# Nanobody mutations against a RusA family endonuclease

A phenylalanine on an N-terminal strand lies in the middle of this site, flanked by a helix and an acidic loop. The target is a Corynebacterium RusA family crossover junction endodeoxyribonuclease, and the binder is a nanobody. Every structure and binding effect here is computed, and none is measured.

Target sequence: MTTFFIPGHPRPQGSKRHVGNGRMIESSKHLKPWRDKCIQVMRLQNKREPINAPVKVTAEFVMPRPKRIVNPYPYQGDLDKLQRCMGDAMEQAGVLTNDSRIVRWIADKRYAHPDEQPGAHIHITQIVA

Starting binder: QVQLQESGGGLVQAGGSLRLSCAASGRIGSNFAIGWFRQAPGKEREFVAAVFWIGGVTYYADSVKGRFTISRDNAKNTVFLQMNSLKPEDTAVYYCAGGNIVGDTEPPENYDYWGKGTQVTVSS

In silico complex, binder last:
């Protein structure tokens, strides 16, 4: 069992945009700083060998609270793209040998409570056959 | 500075229940977690459960999931560990711990503040 809290503003991965001449770039300038933070925190704190077995990942993405809440949930930042960023970060950090080992996701996104630190709460459990 | 004090330990028969309390005092930050660790004789101190003070996100060791529940009383700065379906293997000294957690929530070295411990003994 492996668990992490990574503070910050969770950012989506895989939103691409054309810049002309057939080139594609990541559409969010905030992705790389967030992903790098995830990798750094997980590398520094993970004391286990990379998991090369099926896993369940439970993720709670706590998005920064706006001054005025219009919707009860944060609609910006597609949940599946938040998961994609986290899976890539787990692989790059050596928590998993490959993000293809994730066979089950349980994921939510929500606004932070007042004074709550935004970020990602991550639980990784090996699936026992 | 944070100070932690446990209470509620004791002797209980297998299958029984016990509730531990951890009273916290001092200044508590935005990513502060309070957790429970346990140490049986001859074993290393192991993670049991934790709750983030603000937001209430909970973490559990696999060995206690479904049997133990961690909760926080907002009014009294107290964290509880409700232990149900107790087994002799749960016999240990239980420690309350606290810290501002970034990264792995399970290693005891990531927690800065510790209580004195309370003995839990589960007889067969």
């Amino acid at each position: 069992m492996t668990t992490f809290f990574i503070p910050g503003h969770p950012r989506p991965q895989g939103s691409k945009r054309h810049v002309g001449n057939g080139r594609m770039i990541e559409s969010s300038k905030h992705l790389k700083p967030w992903r790098d933070k995830c990798i750094q925190v997980m590398r520094l704190q993970n004391k286990r060998e990379p998991i090369n077995a099926p896993v369940k990942v439970t993720a709670e993405f706590v998005m920064p609270r706006p001054k005025r809440i219009v919707n009860p949930y944060p609609y910006q930042g597609d949940l599946d793209k938040l998961q994609r960023c986290m899976g890539d970060a787990m692989e790059q950090a050596g928590v998993l040998t490959n993000d293809s080992r994730i066979v089950r996701w349980i994921a939510d996104k929500r606004y932070a409570h007042p004074d709550e630190q935004p970020g990602a709460h991550i639980h990784i459990t090996q699936i026992v056959a | 500075q944070v100070q932690l004090q446990e209470s509620g330990g004791g002797l209980v028969q297998a299958g029984g229940s016990l509730r531990l309390s951890c009273a916290a005092s001092g200044r508590i930050g935005s990513n502060f977690a309070i957790g429970w660790f346990r140490q049986a004789p001859g074993k290393e101190r192991e993670f049991v459960a934790a709750v983030f003070w603000i937001g209430g996100v909970t973490y559990y060791a696999d060995s206690v999931k479904g049997r133990f529940t961690i909760s926080r009383d907002n009014a009294k700065n107290t964290v509880f560990l409700q232990m149900n379906s107790l087994k002799p293997e749960d016999t240990a000294v239980y420690y309350c711990a606290g810290g501002n957690i970034v990264g792995d929530t399970e290693p005891p070295e990531n927690y800065d503040y510790w209580g004195k411990g309370t003995q839990v003994t589960v007889s067969s």

Numbering runs sequentially along each chain, without an antibody scheme. All mutations are in the binder, and each mutant is made from, and compared with, the best design so far, the incumbent.

1. N31 in CDR1 rests on target Q117, and F52 in CDR2 on target F5 and H121. What verdict describes the predicted effect of N31D with F52L on binding? Decline. The mutant has no reliable pose. Losing an aromatic ring or adding charge near the acidic loop could be responsible.

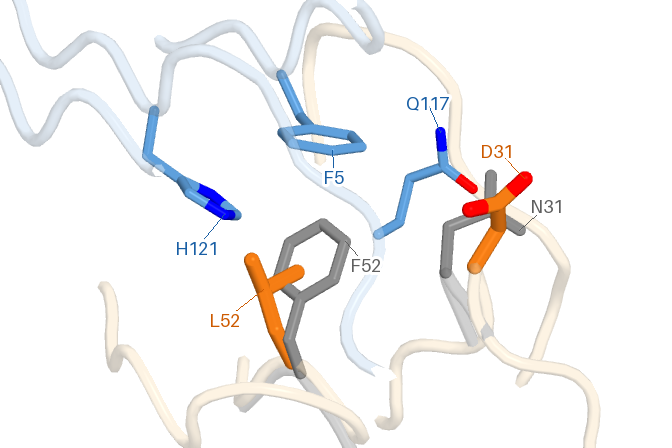
N31D and F52L are overlaid on the earlier pose, with old side chains gray, new ones orange and target F5, Q117 and H121 blue. These views use one predicted model apiece and draw its polar contacts as dashes; a bond that most other predictions lack is treated as absent in the text.

2. N31 touches target Q117, while D104 in CDR3 meets target F4 and Q45 and forms a salt bridge with target R48. Would you keep or drop N31S with D104K? Drop it; predicted binding suffers. Its placement is uncertain. Lysine may repel the arginine, though neither mutation is tested alone.

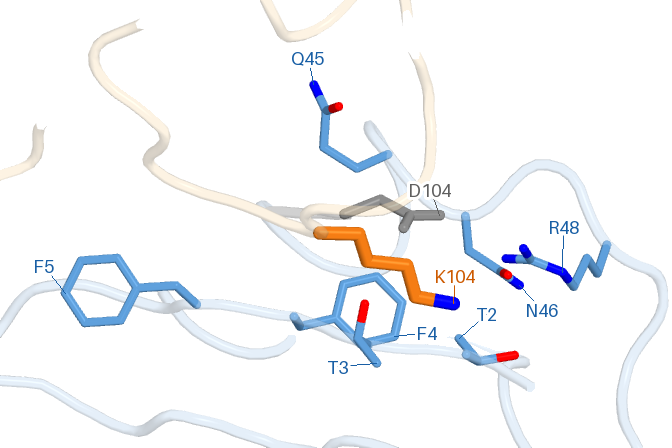
D104K is overlaid on the earlier pose near target F4, Q45 and R48.

3. N110 in CDR3 hydrogen-bonds to target Q45. Does N110Y weaken the interaction? Yes, the modelled interaction weakens. No dependable structure emerges, but tyrosine is plausibly too long to make the same bond.

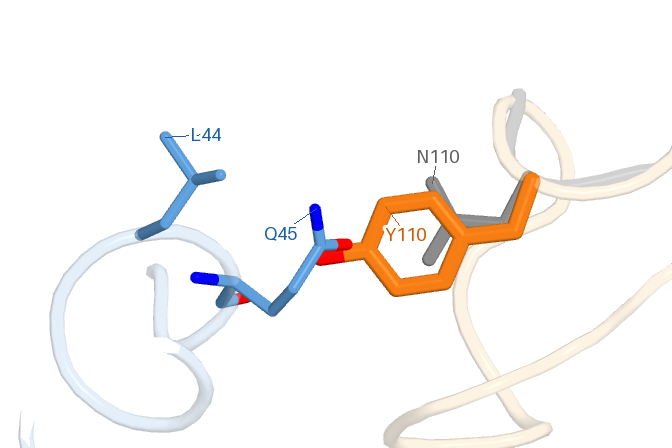
N110Y is overlaid on the earlier pose beside target L44 and Q45.

4. V57 in CDR2 lies against target H121, and I101 in CDR3 grazes target F5. Which way does V57L with I101E shift affinity? Downward; computed affinity drops. With the pose unresolved, the added bulk and the added charge both remain suspects.

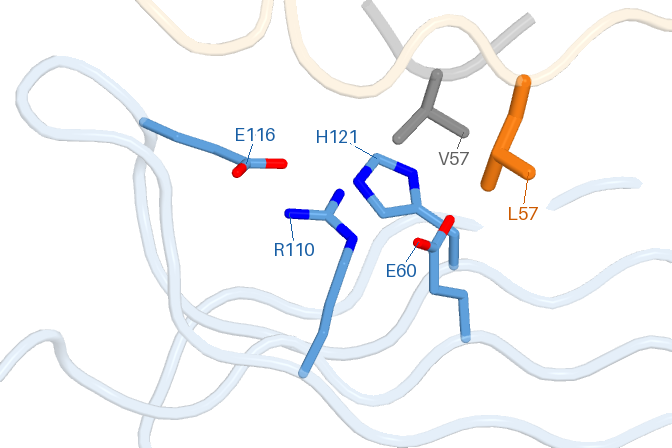
V57L appears with target E60, R110, E116 and H121.

5. V102 in CDR3 sits against target P7 and V41. What does V102S do to binding? It is predicted to weaken it. The new contacts are uncertain, but small, polar serine probably suits this nonpolar patch poorly.

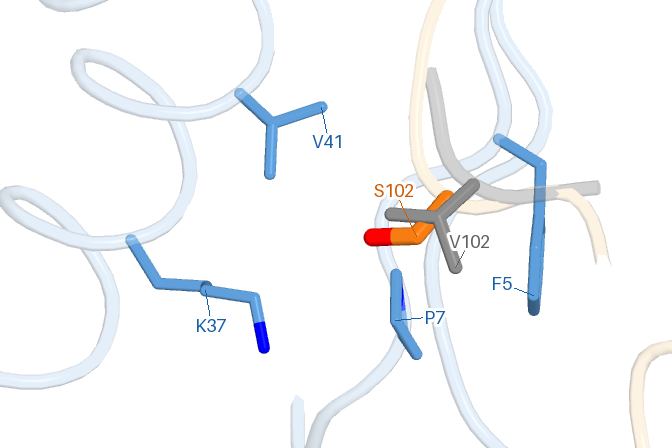
V102S is shown near target P7 and V41.

6. I54 in CDR2 leans on D115 and E116 in the target's acidic loop. What is expected of binding after I54L? Decline. The mutant cannot be placed reliably, leaving the cost of this conservative change unexplained.

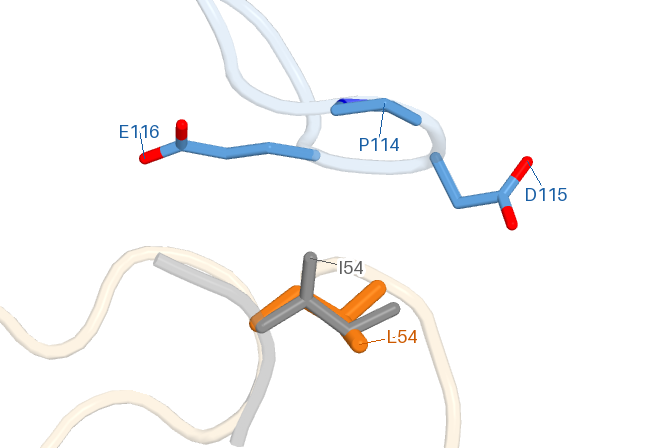
I54L appears beside target P114, D115 and E116.

7. G55 in CDR2 just brushes target R110, H113 and E116. Is G55Y worth keeping? No; modelled binding suffers. No clear pose results, perhaps because the ring lacks room or the loop needs glycine's flexibility.

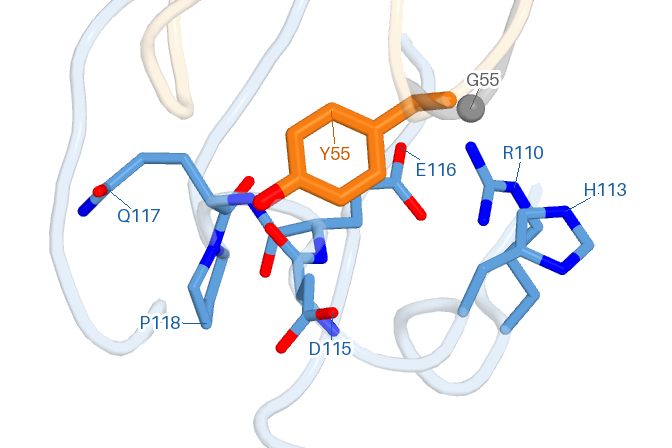
G55Y is overlaid on the earlier pose near target R110, H113 and E116.

8. I54 contacts target D115 and E116, while T58, also in CDR2, skims target H123. Does I54L with T58Q loosen the interaction? Yes, by prediction. The geometry is unsettled, and since I54L loses alone, T58Q need not be at fault. The starting design remains the incumbent.

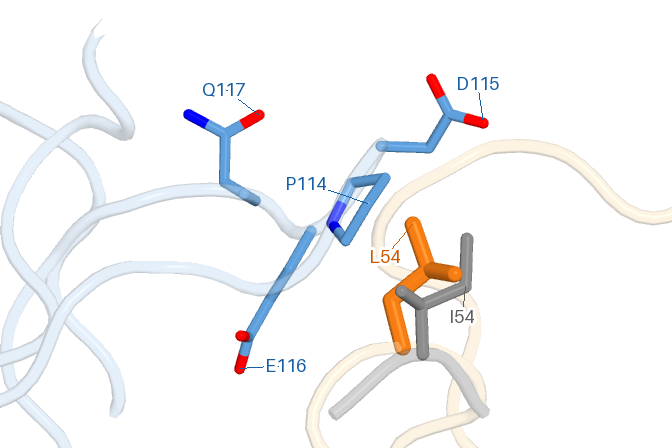
I54L is overlaid on the earlier pose along target P114 to Q117.

9. V57 touches target H121, and D104 meets target F4 and Q45 while pairing with target R48. In which direction does V57N with D104Y move affinity? Upward; predicted affinity rises greatly, and this mutant becomes the incumbent. N57 stays against target H121 and hydrogen-bonds to it and to target E60 and R110. Y104 gives up the salt bridge but spreads across target T2, F4, M42, Q45 and N46. It hydrogen-bonds to the backbone of target M42, and through its own backbone to target Q45. Binder S30 and E106 also gain bonds to the backbone of target Q117 and T3, respectively. The amide seems suited to its polar neighbours, and the ring to the space between strand and helix, but the gain belongs to the pair.

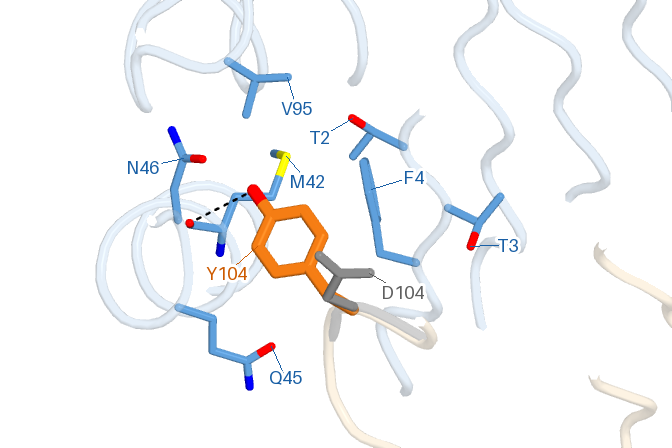
D104Y is shown among target T2, F4, M42, Q45 and N46.

10. Y59 in CDR2 lies on target T3 and hydrogen-bonds to target H121. What consequence does Y59N have? Computed binding becomes much weaker. There is no trustworthy pose; asparagine is probably too short to serve both contacts.

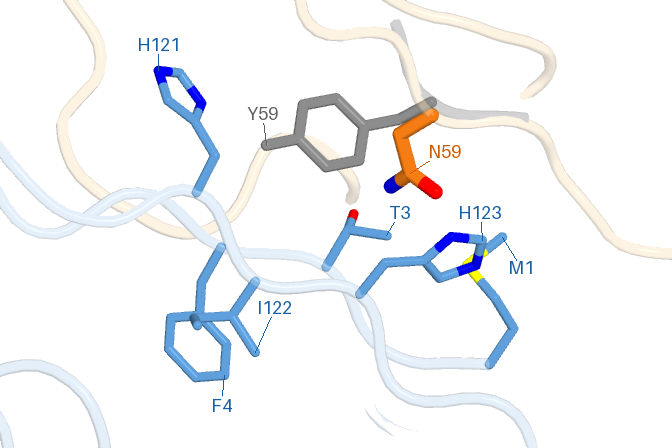
Y59N is overlaid on the earlier pose near target T3, H121 and H123.

11. Y104 spans the target's strand at T2 and F4 and its helix around M42 and Q45. Which word sums up the predicted effect of Y104I on binding? Decline. Isoleucine retains target F4 and Q45 but loses T2, M42 and N46. Binder S30 loses its backbone bond to target Q117, although Y59 gains packing against target H121. Tyrosine's reach and hydroxyl apparently offer more than hydrophobicity alone.

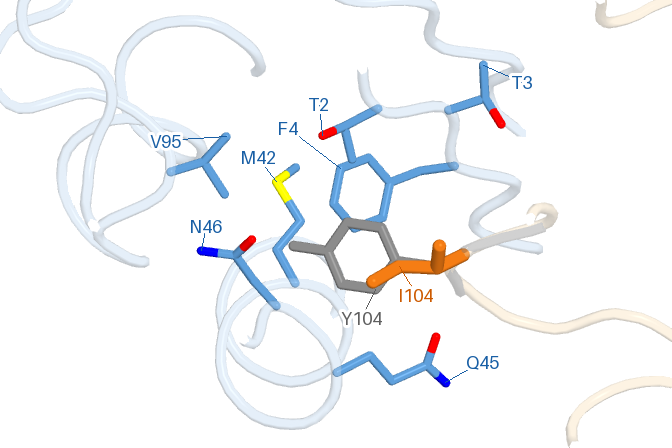
Y104I appears with target T2, F4, M42, Q45 and N46.

12. G55 still only grazes target R110, H113 and E116. Would you keep G55D or drop it? Drop it; predicted binding suffers badly. The pose is undetermined. Nearby target acids may repel aspartate, but tyrosine also loses here, suggesting a need for glycine's size or flexibility.

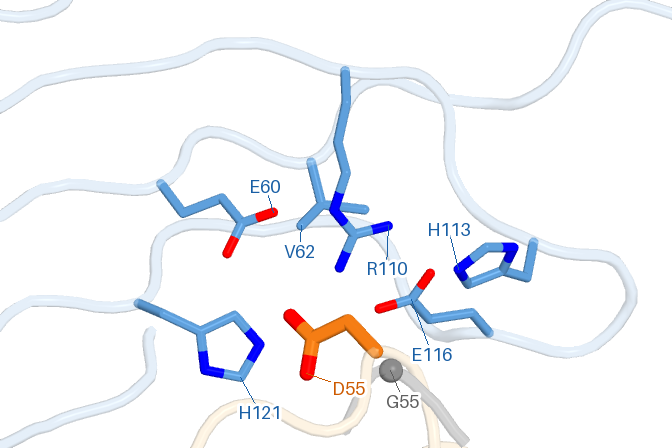
G55D is overlaid on the earlier pose among target E60, R110, H113 and E116.

13. G103 in CDR3 forms a backbone-to-backbone hydrogen bond with target F5. Does G103L weaken the interaction? Yes, the modelled interaction weakens sharply. No convincing arrangement is found, and a bulky side chain may keep the backbones apart.

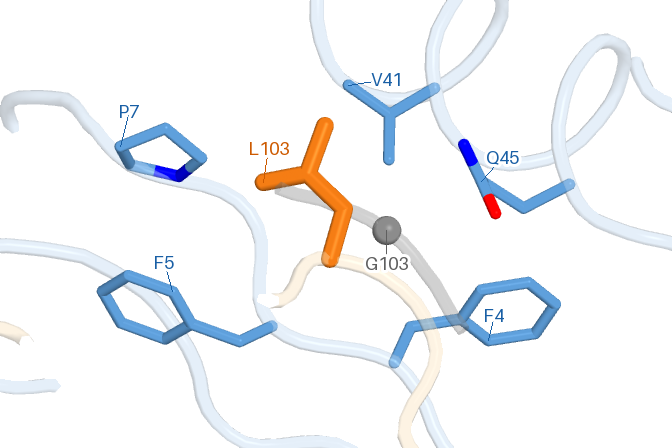
G103L is shown near target F4, F5, V41 and Q45.

14. I54 rests against target D115 and E116. Which way does I54Y shift affinity? Upward; expected affinity rises, and Y54 joins N57 and Y104 in the incumbent. Tyrosine touches the same target residues, while binder Y59 regains contact with target H123. A flat ring with a polar tip may fit this loop better than isoleucine or leucine, though the contacts do not settle it.

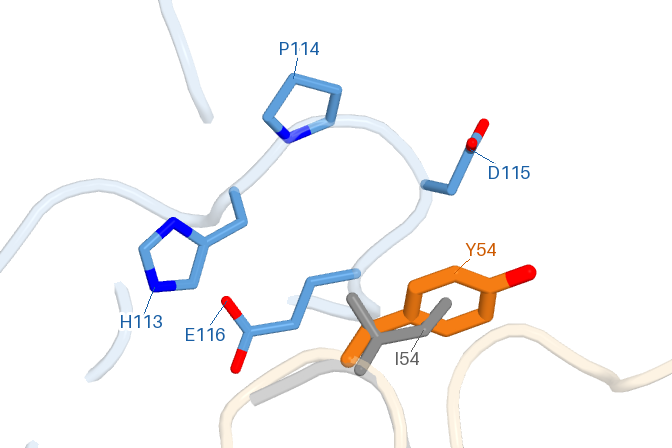
I54Y appears beside target H113, P114, D115 and E116.

15. Y59 touches target T3 and H123 and bonds to target H121, while Y104 bridges the target's strand and helix. What does Y59L with Y104I do to binding? Predicted binding becomes far weaker. The mutant finds no reliable seat. Both positions lose a ring and a hydroxyl, and the earlier single mutations suggest that each loss may contribute.

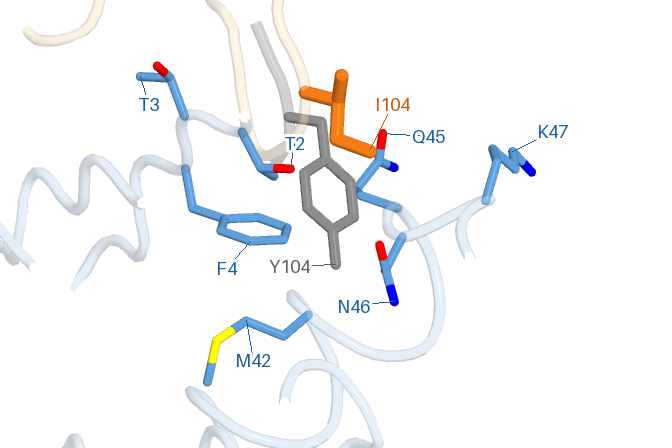
Y104I is shown among target F4, M42, Q45 and N46.

16. V102 covers target P7 and V41, and its backbone now bonds to target Q45. What is the computed effect of V102S on this incumbent's binding? Decline. Serine keeps target P7 and the bond but loses target V41, and Y104 loses its bond to the backbone of target M42. Valine's packing may help hold the neighbouring loop residues in place.

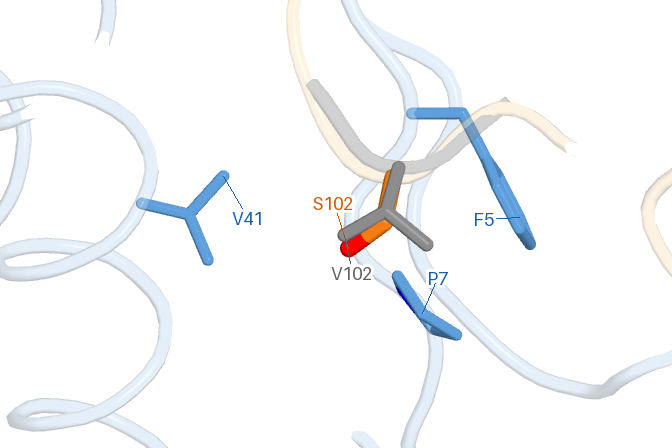
V102S appears with target F5, P7 and V41.

17. G55 lightly contacts target R110, H113 and E116, while E106 in CDR3 lies along target T2 and T3, hydrogen-bonding to the latter. Should G55Y with E106V be kept? No; modelled binding suffers severely. Its pose is uncertain. G55Y already loses alone in the starting design, and valine cannot make side-chain hydrogen bonds, but their shares are unknown.

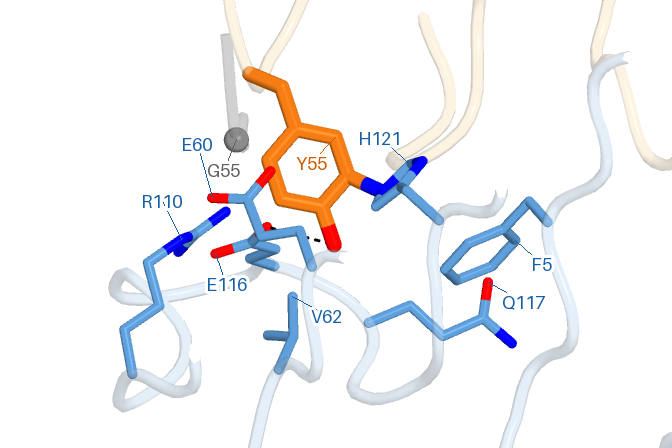
G55Y is shown near target E60, R110, E116 and H121.

The best design overall carries V57N, D104Y and I54Y. It is predicted to bind far better than the start, with a confidently modelled interface.

Final binder: QVQLQESGGGLVQAGGSLRLSCAASGRIGSNFAIGWFRQAPGKEREFVAAVFWYGGNTYYADSVKGRFTISRDNAKNTVFLQMNSLKPEDTAVYYCAGGNIVGYTEPPENYDYWGKGTQVTVSS

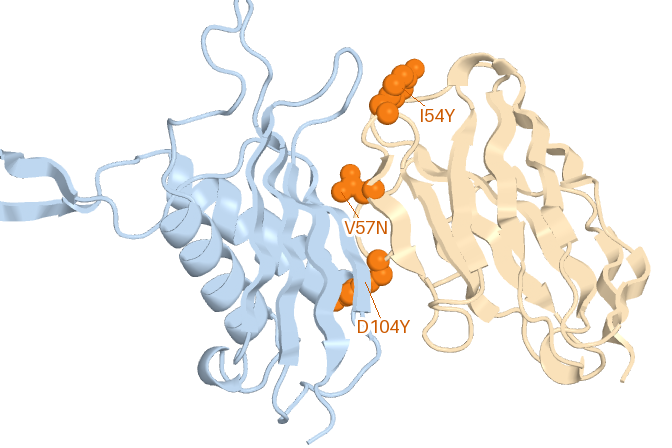
The final complex shows the target in pale blue and the binder in pale orange, with the I54Y, V57N and D104Y side chains as orange spheres.

What does this target want from a binder? The predictions favor a CDR3 that pairs with the target's N-terminal strand, using the backbones of G103 and T105 against target F5 and T3. Around that pairing, they favor nonpolar V102 on target P7 and V41, and a tyrosine at 104 reaching from strand to helix. Polar E106 and N110 supply hydrogen bonds to target T3 and Q45.

In CDR2, they favor aromatic rings: Y54 on the acidic loop, Y59 by target T3, H121 and H123, and, less directly tested, F52 on target F5 and H121. N57 offers a compact amide to target E60 and R110, although its benefit is never isolated. The changes to avoid are bulk or charge at binder G55, bulk at G103 or N110, leucine at 54, serine at 102, and smaller replacements for Y59 or Y104.